# Nanobody edits at the interface with isopentenyl phosphate kinase

The target was isopentenyl phosphate kinase from Nitrososphaerota.

Target sequence: MEGGAALARLLVLKLGGSLVTEKRMGGAVRVEALRRIGEALKEIADRPLIIVHGGGGRVHEVAGEYRVALGTASPRGVEGFVKTSIETRRLNLQVTEILAQVGLRCVGFSSTAVFQTRRGKIVTAGLDPILAALDNGLAPILTGDVVFDRELGFTVLSGDTIAVDLSLRLGAERLVFATDVDGIFEHPGEGARLLRELDRRTLASVRFGDVGDVTGGMASKVEEALRAAEAGVEVYVVNGLKPSRVVDALLGRETIGTRILGQ

The site included a glycine-rich pocket (G16, G17, S18, G159) flanked by K14 and K221, a stretch from H60 to P75 bearing R67 and L70, and a patch around R119 and L152.

Starting nanobody: EVQLVESGGGLVQAGGSLRLSCAASGFTSSDGFFTWYRQAPGKEREWVAAIFADGDTEYADSVKGRFTISRDNSKNTVYLQMNSLKPEDTAVYYCNVVDGEWDDGANHYWGQGTQVTVSS

The predicted pose of the binder on its target:
Amino acid sequence: MEGGAALARLLVLKLGGSLVTEKRMGGAVRVEALRRIGEALKEIADRPLIIVHGGGGRVHEVAGEYRVALGTASPRGVEGFVKTSIETRRLNLQVTEILAQVGLRCVGFSSTAVFQTRRGKIVTAGLDPILAALDNGLAPILTGDVVFDRELGFTVLSGDTIAVDLSLRLGAERLVFATDVDGIFEHPGEGARLLRELDRRTLASVRFGDVGDVTGGMASKVEEALRAAEAGVEVYVVNGLKPSRVVDALLGRETIGTRILGQ
Amino acid sequence: EVQLVESGGGLVQAGGSLRLSCAASGFTSSDGFFTWYRQAPGKEREWVAAIFADGDTEYADSVKGRFTISRDNSKNTVYLQMNSLKPEDTAVYYCNVVDGEWDDGANHYWGQGTQVTVSS
């Protein structure tokens, strides 16, 4: 792989969609949360960094309304693809602008232009521009997005899947999932204990809430996180509303959160 | 881990019926949906039917009126009732679930398939 020496000590940060947009208020961008994260990330400015963010509530809502994940089988799928793509590009630009304004050297990329899938699984990744950005000291910013699919025509591709795929392809030292909760809890109710470590065996005893629940929606993220950890990447889930925890996790320091263990 | 296991395939005479099942384990998503696809020998995999979280359904034109998709959320299982079967329905049938968190895109999960053979 060309650029392997330039990728030494690569860090990957996934900003959850609920961290970048409000669930309520029409999915408004969380400007102050992003500014604080961007300011904290200056501490690691000498490390190669890739940022992937979720699509947020509005992107998810539009993609769901038009059933874009079905691709050409959706009666309004093409219309939905176009509308969703516009929303992801708008959000990606807003995230990139906010982080750049606080001094992060970064550049946005369209995941639609980078990845192709087959039956929803990534089969190609056009990484040359991403590697070029890293070689020039810029942090690429990608997002969960609509993508073209060799069998479905098109579909949706999760930001968690993108973050894990890039971590594996590029040999990331650490992958951090920044969310709007302290980490993975044993169950969704009040009084639940924060799990400081989680592996595939422990996963069987965890109870997740439904999507849209304040403490729910973690099951899919945990499965992706386990894939990365089982392949040897150091993986953490932390509260991104507390930016010092994000930086500490990225640097391998102890912090409040959940470490995902491969074995 | 998310797993989909199809069952109910077999050999049936034209005009007959079969009911396919797909049991999902690992988790459920309130905004996810299930689909059936099929792949005949030498052909591309094609979409057959979908059932969405709100219970709405969609069907490919080639199966409308003959196939019915349904789900039992208490068992995390989706069904495909196939009536008035024709030899051209012969294929491996695959279950797919599209599942994702509200703050991100969706993931596709696929089963291993179950063979349906319709003899003339």
């Amino acid at each position: 792989m060309e650029g392997g020496a330039a990728l030494a000590r690569l860090l990957v940060l996934k900003l959850g969609g609920s961290l970048v947009t409000e669930k309520r208020m029409g999915g408004a961008v969380r400007v102050e949360a992003l500014r604080r994260i961007g300011e904290a990330l200056k501490e690691i400015a000498d490390r190669p960094l890739i940022i992937v963010h979720g699509g947020g509530g509005r992107v998810h809502e539009v993609a769901g309304e038009y059933r874009v994940a079905l691709g050409t089988a959706s009666p309004r799928g093409v219309e939905g693809f176009v509308k969703t793509s516009i929303e992801t590009r708008r959000l990606n630009l807003q995230v990139t602008e906010i982080l750049a304004q606080v001094g992060l050297r970064c550049v946005g990329f369209s995941s639609t232009a980078v990845f192709q899938t087959r039956r929803g699984k990534i089969v190609t990744a056009g990484l040359d521009p991403i590697l070029a950005a890293l070689d020039n000291g810029l942090a690429p910013i990608l997002t969960g997005d609509v993508v073209f699919d060799r069998e479905l025509g098109f579909t949706v591709l999760s930001g968690d899947t993108i973050a894990v795929d890039l971590s594996l392809r590029l040999g990331a030292e650490r992958l951090v999932f920044a969310t709007d909760v302290d980490g993975i809890f044993e169950h969704p109710g009040e009084g639940a204990r924060l799990l400081r470590e989680l592996d595939r065996r422990t996963l069987a005893s965890v109870r997740f809430g439904d999507v849209g629940d304040v403490t729910g929606g973690m099951a899919s993220k945990v499965e992706e996180a386990l894939r990365a950890a089982e392949a040897g990447v150091e993986v953490y889930v932390v509260n991104g509303l507390k930016p010092s925890r994000v930086v500490d996790a990225l640097l391998g320091r102890e912090t409040i959160g959940t470490r995902i263990l491969g074995q | 881990e998310v797993q989909l296991v199809e069952s109910g395939g077999g050999l049936v005479q034209a005009g007959g019926s079969l009911r396919l099942s797909c049991a999902a384990s690992g988790f459920t998503s309130s905004d996810g949906f299930f689909t059936w696809y099929r792949q005949a020998p030498g052909k591309e995999r094609e979409w057959v039917a979908a059932i969405f979280a709100d219970g709405d359904t969609e069907y490919a034109d080639s199966v409308k009126g003959r196939f019915t998709i349904s789900r039992d959320n208490s068992k995390n299982t989706v069904y495909l009732q196939m009536n008035s079967l024709k030899p051209e329905d012969t294929a491996v049938y695959y279950c797919n679930v599209v599942d994702g968190e509200w703050d991100d895109g969706a993931n596709h999960y696929w089963g291993q398939g179950t063979q349906v053979t319709v003899s003339s």

All structures and effects described here came from prediction rather than measurement and may not reflect real binding. Each candidate was made from, and compared with, the best design so far, called the incumbent. Edited residues always belong to the binder.

## 1. Candidate G100→W, W102→N

In CDR3, G100 had no steady contact, while W102 lay against target K23, G57 and H60. The variant was predicted to outperform the starting design and became the incumbent. W100 rested on target H60, A63 and G64, whereas N102 only grazed the surface. A large ring may have been better placed at 100, although neither edit was tested alone.

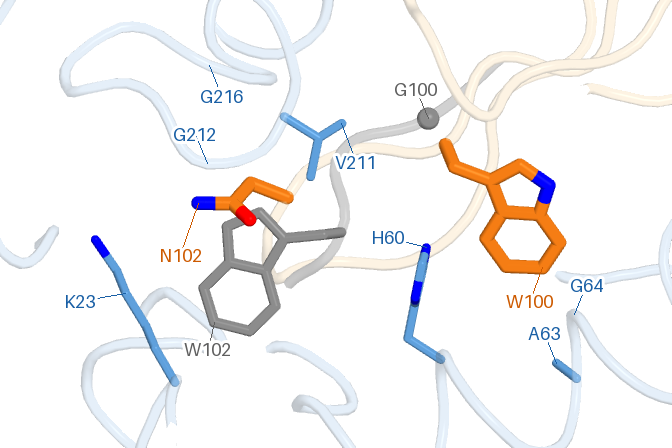
G100→W and W102→N near target K23, H60, A63 and G64, with old side chains gray, new ones orange and target residues blue. The close-ups each come from a single predicted structure, whose polar contacts are dashed; the text goes by what most predictions agree on, which may be fewer bonds.

## 2. Candidate F52→L, D104→N

F52 in CDR2 contacted target R67 and L70. D104 in CDR3 formed a salt bridge with target K14 and hydrogen bonds with S158 and the G159 and D160 backbone. The edits appeared unfavorable to predicted binding and were dropped. L52 no longer reached target L70, and N104 made only a hydrogen bond to target D160. Lost nonpolar contact, lost charge pairing or both could have been responsible.

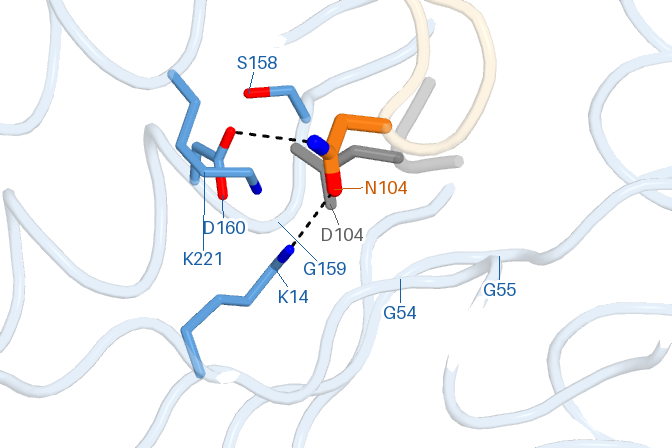
D104→N among target K14, S158, G159 and D160.

## 3. Candidate N102→G

N102 in CDR3 only brushed target K23, V211 and nearby glycines. Computed binding held steady, and the incumbent stayed. G102 made a backbone hydrogen bond to target H60, and the asparagine side chain had probably contributed little.

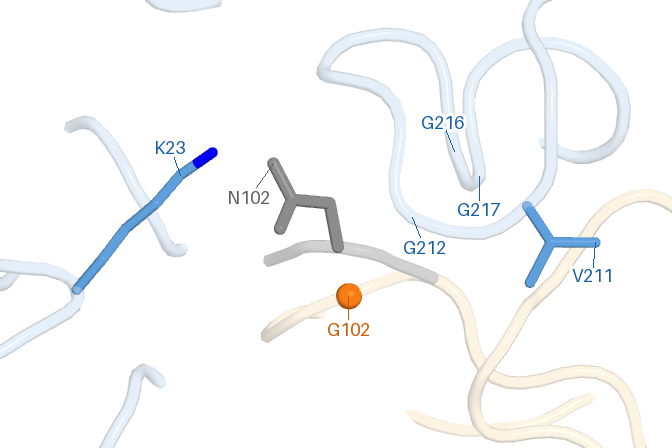
N102→G near target K23, V211 and G217.

## 4. Candidate T35→N, D103→S

T35 in CDR1 grazed target L70, while D103 in CDR3 lay against target G17 and hydrogen-bonded to the S18 backbone. The variant underperformed the incumbent in modelled binding and was discarded. N35 remained marginal, and S103 touched target G17 and made backbone hydrogen bonds with G55 and G56. Glycine-rich loops often accommodate anions, so removing the carboxylate may have cost more than these bonds returned, though the edits were not separated.

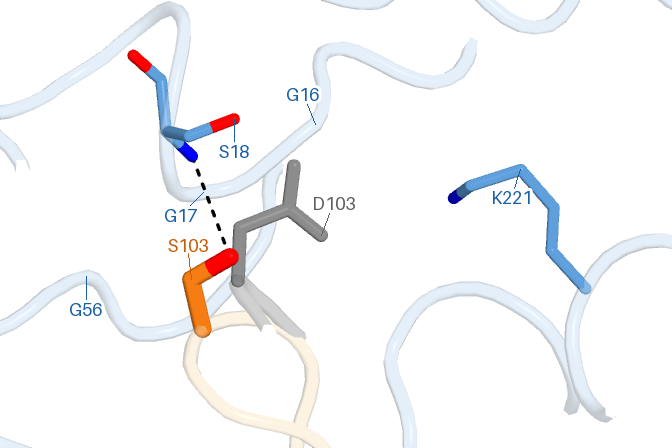
D103→S beside target G17, S18 and G56.

## 5. Candidate D31→N, F52→M, A106→V

D31 in CDR1 skimmed target H60 and V211, F52 rested on target R67 and L70, and A106 in CDR3 met target V156. The combination seemed unfavorable to predicted binding and was not kept. N31 had no steady contact, M52 and V106 retained the old partners, and binder D54 lost its salt bridge to target R67. That loss may have mattered, but no single edit could be blamed.

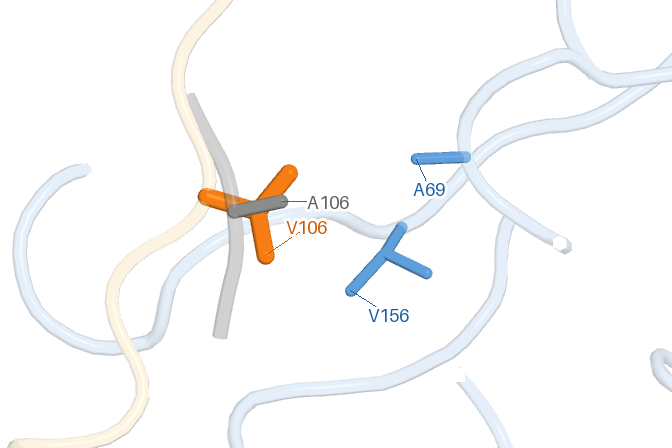
A106→V beside target A69 and V156.

## 6. Candidate G32→L, E58→N, N107→D

G32 in CDR1 had no steady contact, E58 in CDR2 brushed target R67 and P75, and N107 in CDR3 hydrogen-bonded to target T161. Predicted binding improved, and all three edits were carried forward. N58 hydrogen-bonded to the target A73 backbone and lay against P75, D107 bonded to target S220, and L32 made no steady contact. Binder W47, F52 and V98 gained contacts with target T72, P75 and L70, respectively, suggesting a closer fit along this stretch.

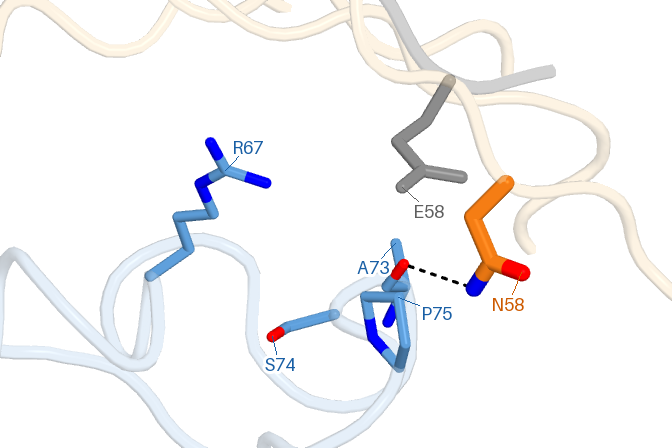
E58→N near target R67, A73, S74 and P75.

## 7. Candidate F33→D, D103→E

F33 in CDR1 lay on target R67 and L70, while D103 now only skimmed the glycine-rich pocket. The variant outperformed the incumbent in computed binding and replaced it. D33 kept both partners and added a salt bridge to target R67. E103 hydrogen-bonded to target S18 and the G17 backbone and paired with K221. Charge matching at 33 and longer reach at 103 were both plausible contributors.

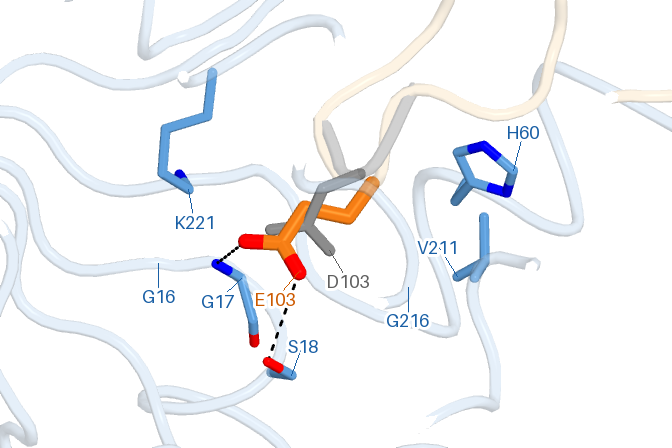
D103→E among target G17, S18 and K221.

## 8. Candidate N58→K, W100→D

N58 engaged target A73 and P75, and W100 covered target A63, G64, R67 and A69. The pair appeared strongly unfavorable to predicted binding and was rejected. K58 hydrogen-bonded to the target backbone at T72 and S74, but D100 scarcely reached target H60 and G64. Losing the broad aromatic contact was the likelier cause, although the lysine may have shared in it.

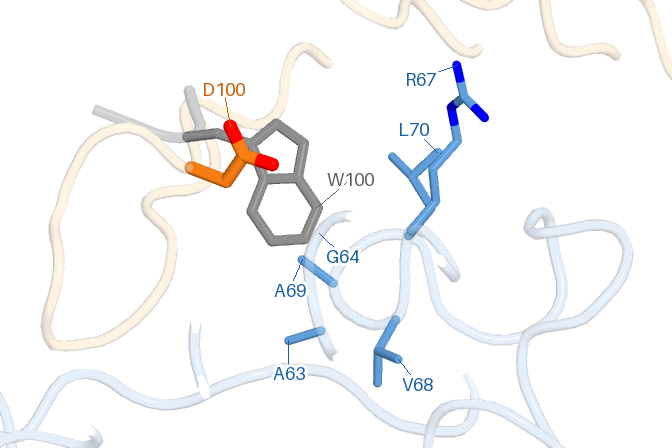
W100→D beside target A63, G64, R67 and A69.

## 9. Candidate N102→K, E103→I, H108→N

In CDR3, N102 contacted target H60 and S220, and E103 engaged target G17, S18 and K221. H108 hydrogen-bonded to target A69 and T155 and rested on G120 and L152. Modelled binding deteriorated sharply, and the incumbent stayed. The binder could not be placed reliably, so no new contacts could explain the result. Removing an acid and adding a base near the pocket's lysines may have contributed, as may losing the histidine ring.

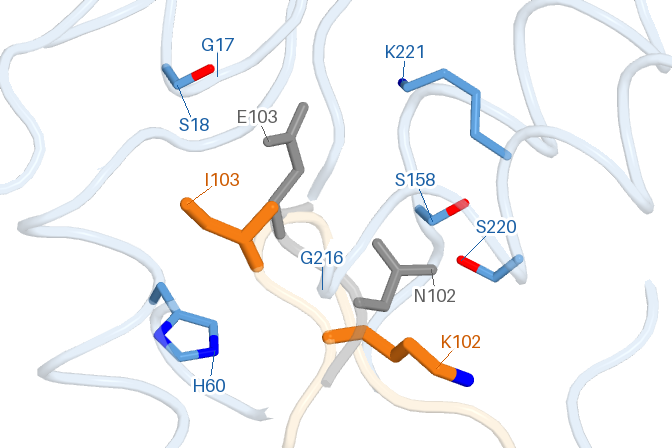
N102→K and E103→I with target G17, S18, H60 and K221.

## 10. Candidate D56→E

D56 in CDR2 had no steady contact at this stage. The variant's predicted binding paralleled that of the incumbent, which was retained. E56 only grazed target P75, consistent with a peripheral position.

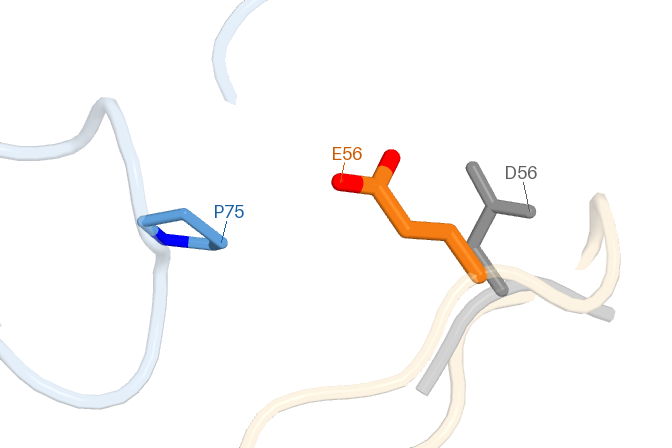
D56→E near target P75.

## 11. Candidate F52→Y, Y109→N

F52 sat against target R67, L70 and P75, while Y109 in CDR3 had no steady contact. The edits seemed unfavorable to computed binding and were dropped. Y52 added a hydrogen bond to the target A73 backbone, but binder N58 lost its own bond there and its contact with target P75. The hydroxyl may have displaced a useful neighbor, though an indirect effect of N109 could not be excluded.

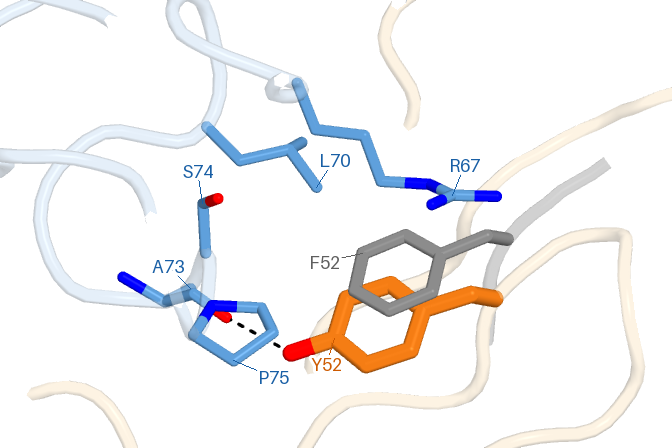
F52→Y among target R67, L70, A73 and P75.

## 12. Candidate D33→E

D33 paired with target R67 and touched L70. Predicted binding held steady, and aspartate was retained. E33 preserved both interactions, suggesting that either acid could reach the arginine.

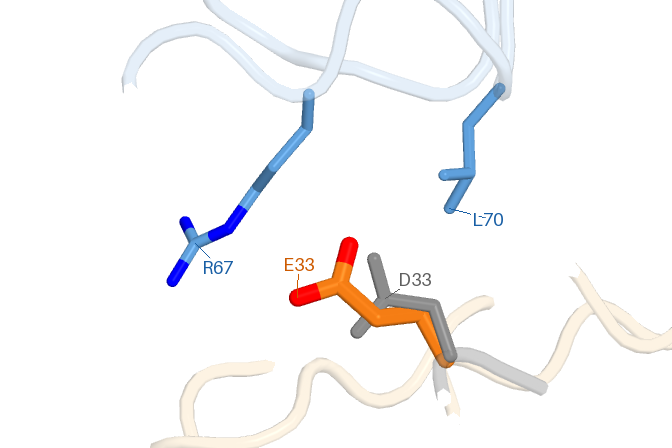
D33→E beside target R67 and L70.

## 13. Candidate A53→E

A53 in CDR2 made only glancing contact with target R67. The variant matched the incumbent in modelled binding and was not adopted. E53 stayed equally marginal and formed no salt bridge, so merely placing an acid near the arginine was apparently insufficient.

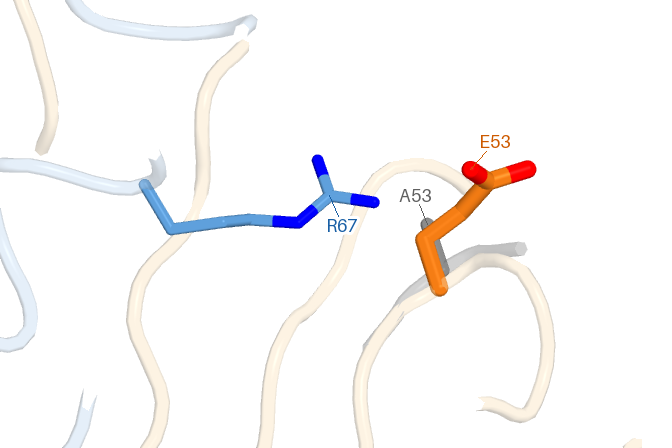
A53→E near target R67.

## 14. Candidate D104→E

D104 paired with target K14, lay against S158 and hydrogen-bonded to the G159 and D160 backbone. The edit appeared inconsequential for predicted binding and was not kept. E104 bridged target K14 and K221 and bonded to the G17 backbone instead, while binder E103 lost its bond to that glycine. Gains and losses probably offset each other.

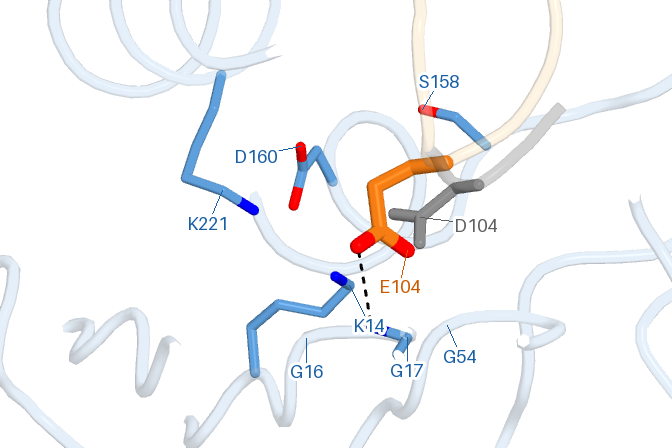
D104→E among target K14, G17, S158 and K221.

## 15. Candidate F52→M

F52 contacted target R67, L70 and P75. Computed binding improved, and the variant became the incumbent. M52 touched the same residues, so the contacts did not explain the gain, although a flexible, unbranched chain may have fitted better. The same edit had been part of candidate 5, whose decline therefore probably reflected its companion edits or the earlier background.

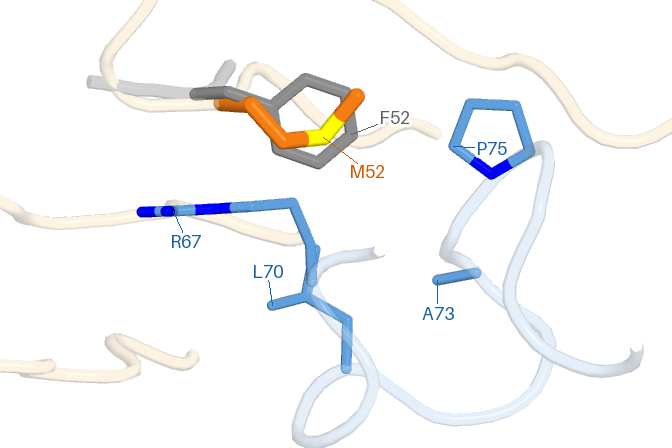
F52→M against target R67, L70 and P75.

## Final design

Candidate 15 was the best overall, with predicted binding far better than that of the start. It carried G32→L, F33→D, F52→M, E58→N, G100→W, W102→N, D103→E and N107→D.

Final sequence: EVQLVESGGGLVQAGGSLRLSCAASGFTSSDLDFTWYRQAPGKEREWVAAIMADGDTNYADSVKGRFTISRDNSKNTVYLQMNSLKPEDTAVYYCNVVDWENEDGADHYWGQGTQVTVSS

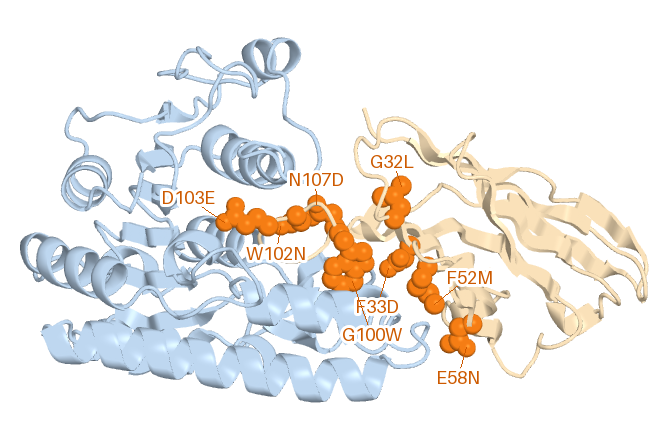
The final complex, with the target pale blue, the binder pale orange and side chains that differ from the start shown as orange spheres.

## What the predictions favored

The predictions favored acids at binder positions 103 and 104, facing the target's glycine-rich pocket and its lysines, with glutamate at 103 and either acid at 104. Along target H60 to P75, they favored tryptophan at binder position 100, either acid at 33, methionine at 52 and asparagine at 58. Only the methionine's benefit was isolated; the other gains came in combinations. Binder H108 and framework Y37, R45 and W110 covered the target patch around R119 and L152, although their individual importance was untested.

The single edits at binder positions 53, 56 and 102 made little difference. The combinations to avoid, according to the predictions, were those that removed an acid from 103 or 104, put leucine or tyrosine at 52, or replaced the ring at 100 with a small charged side chain.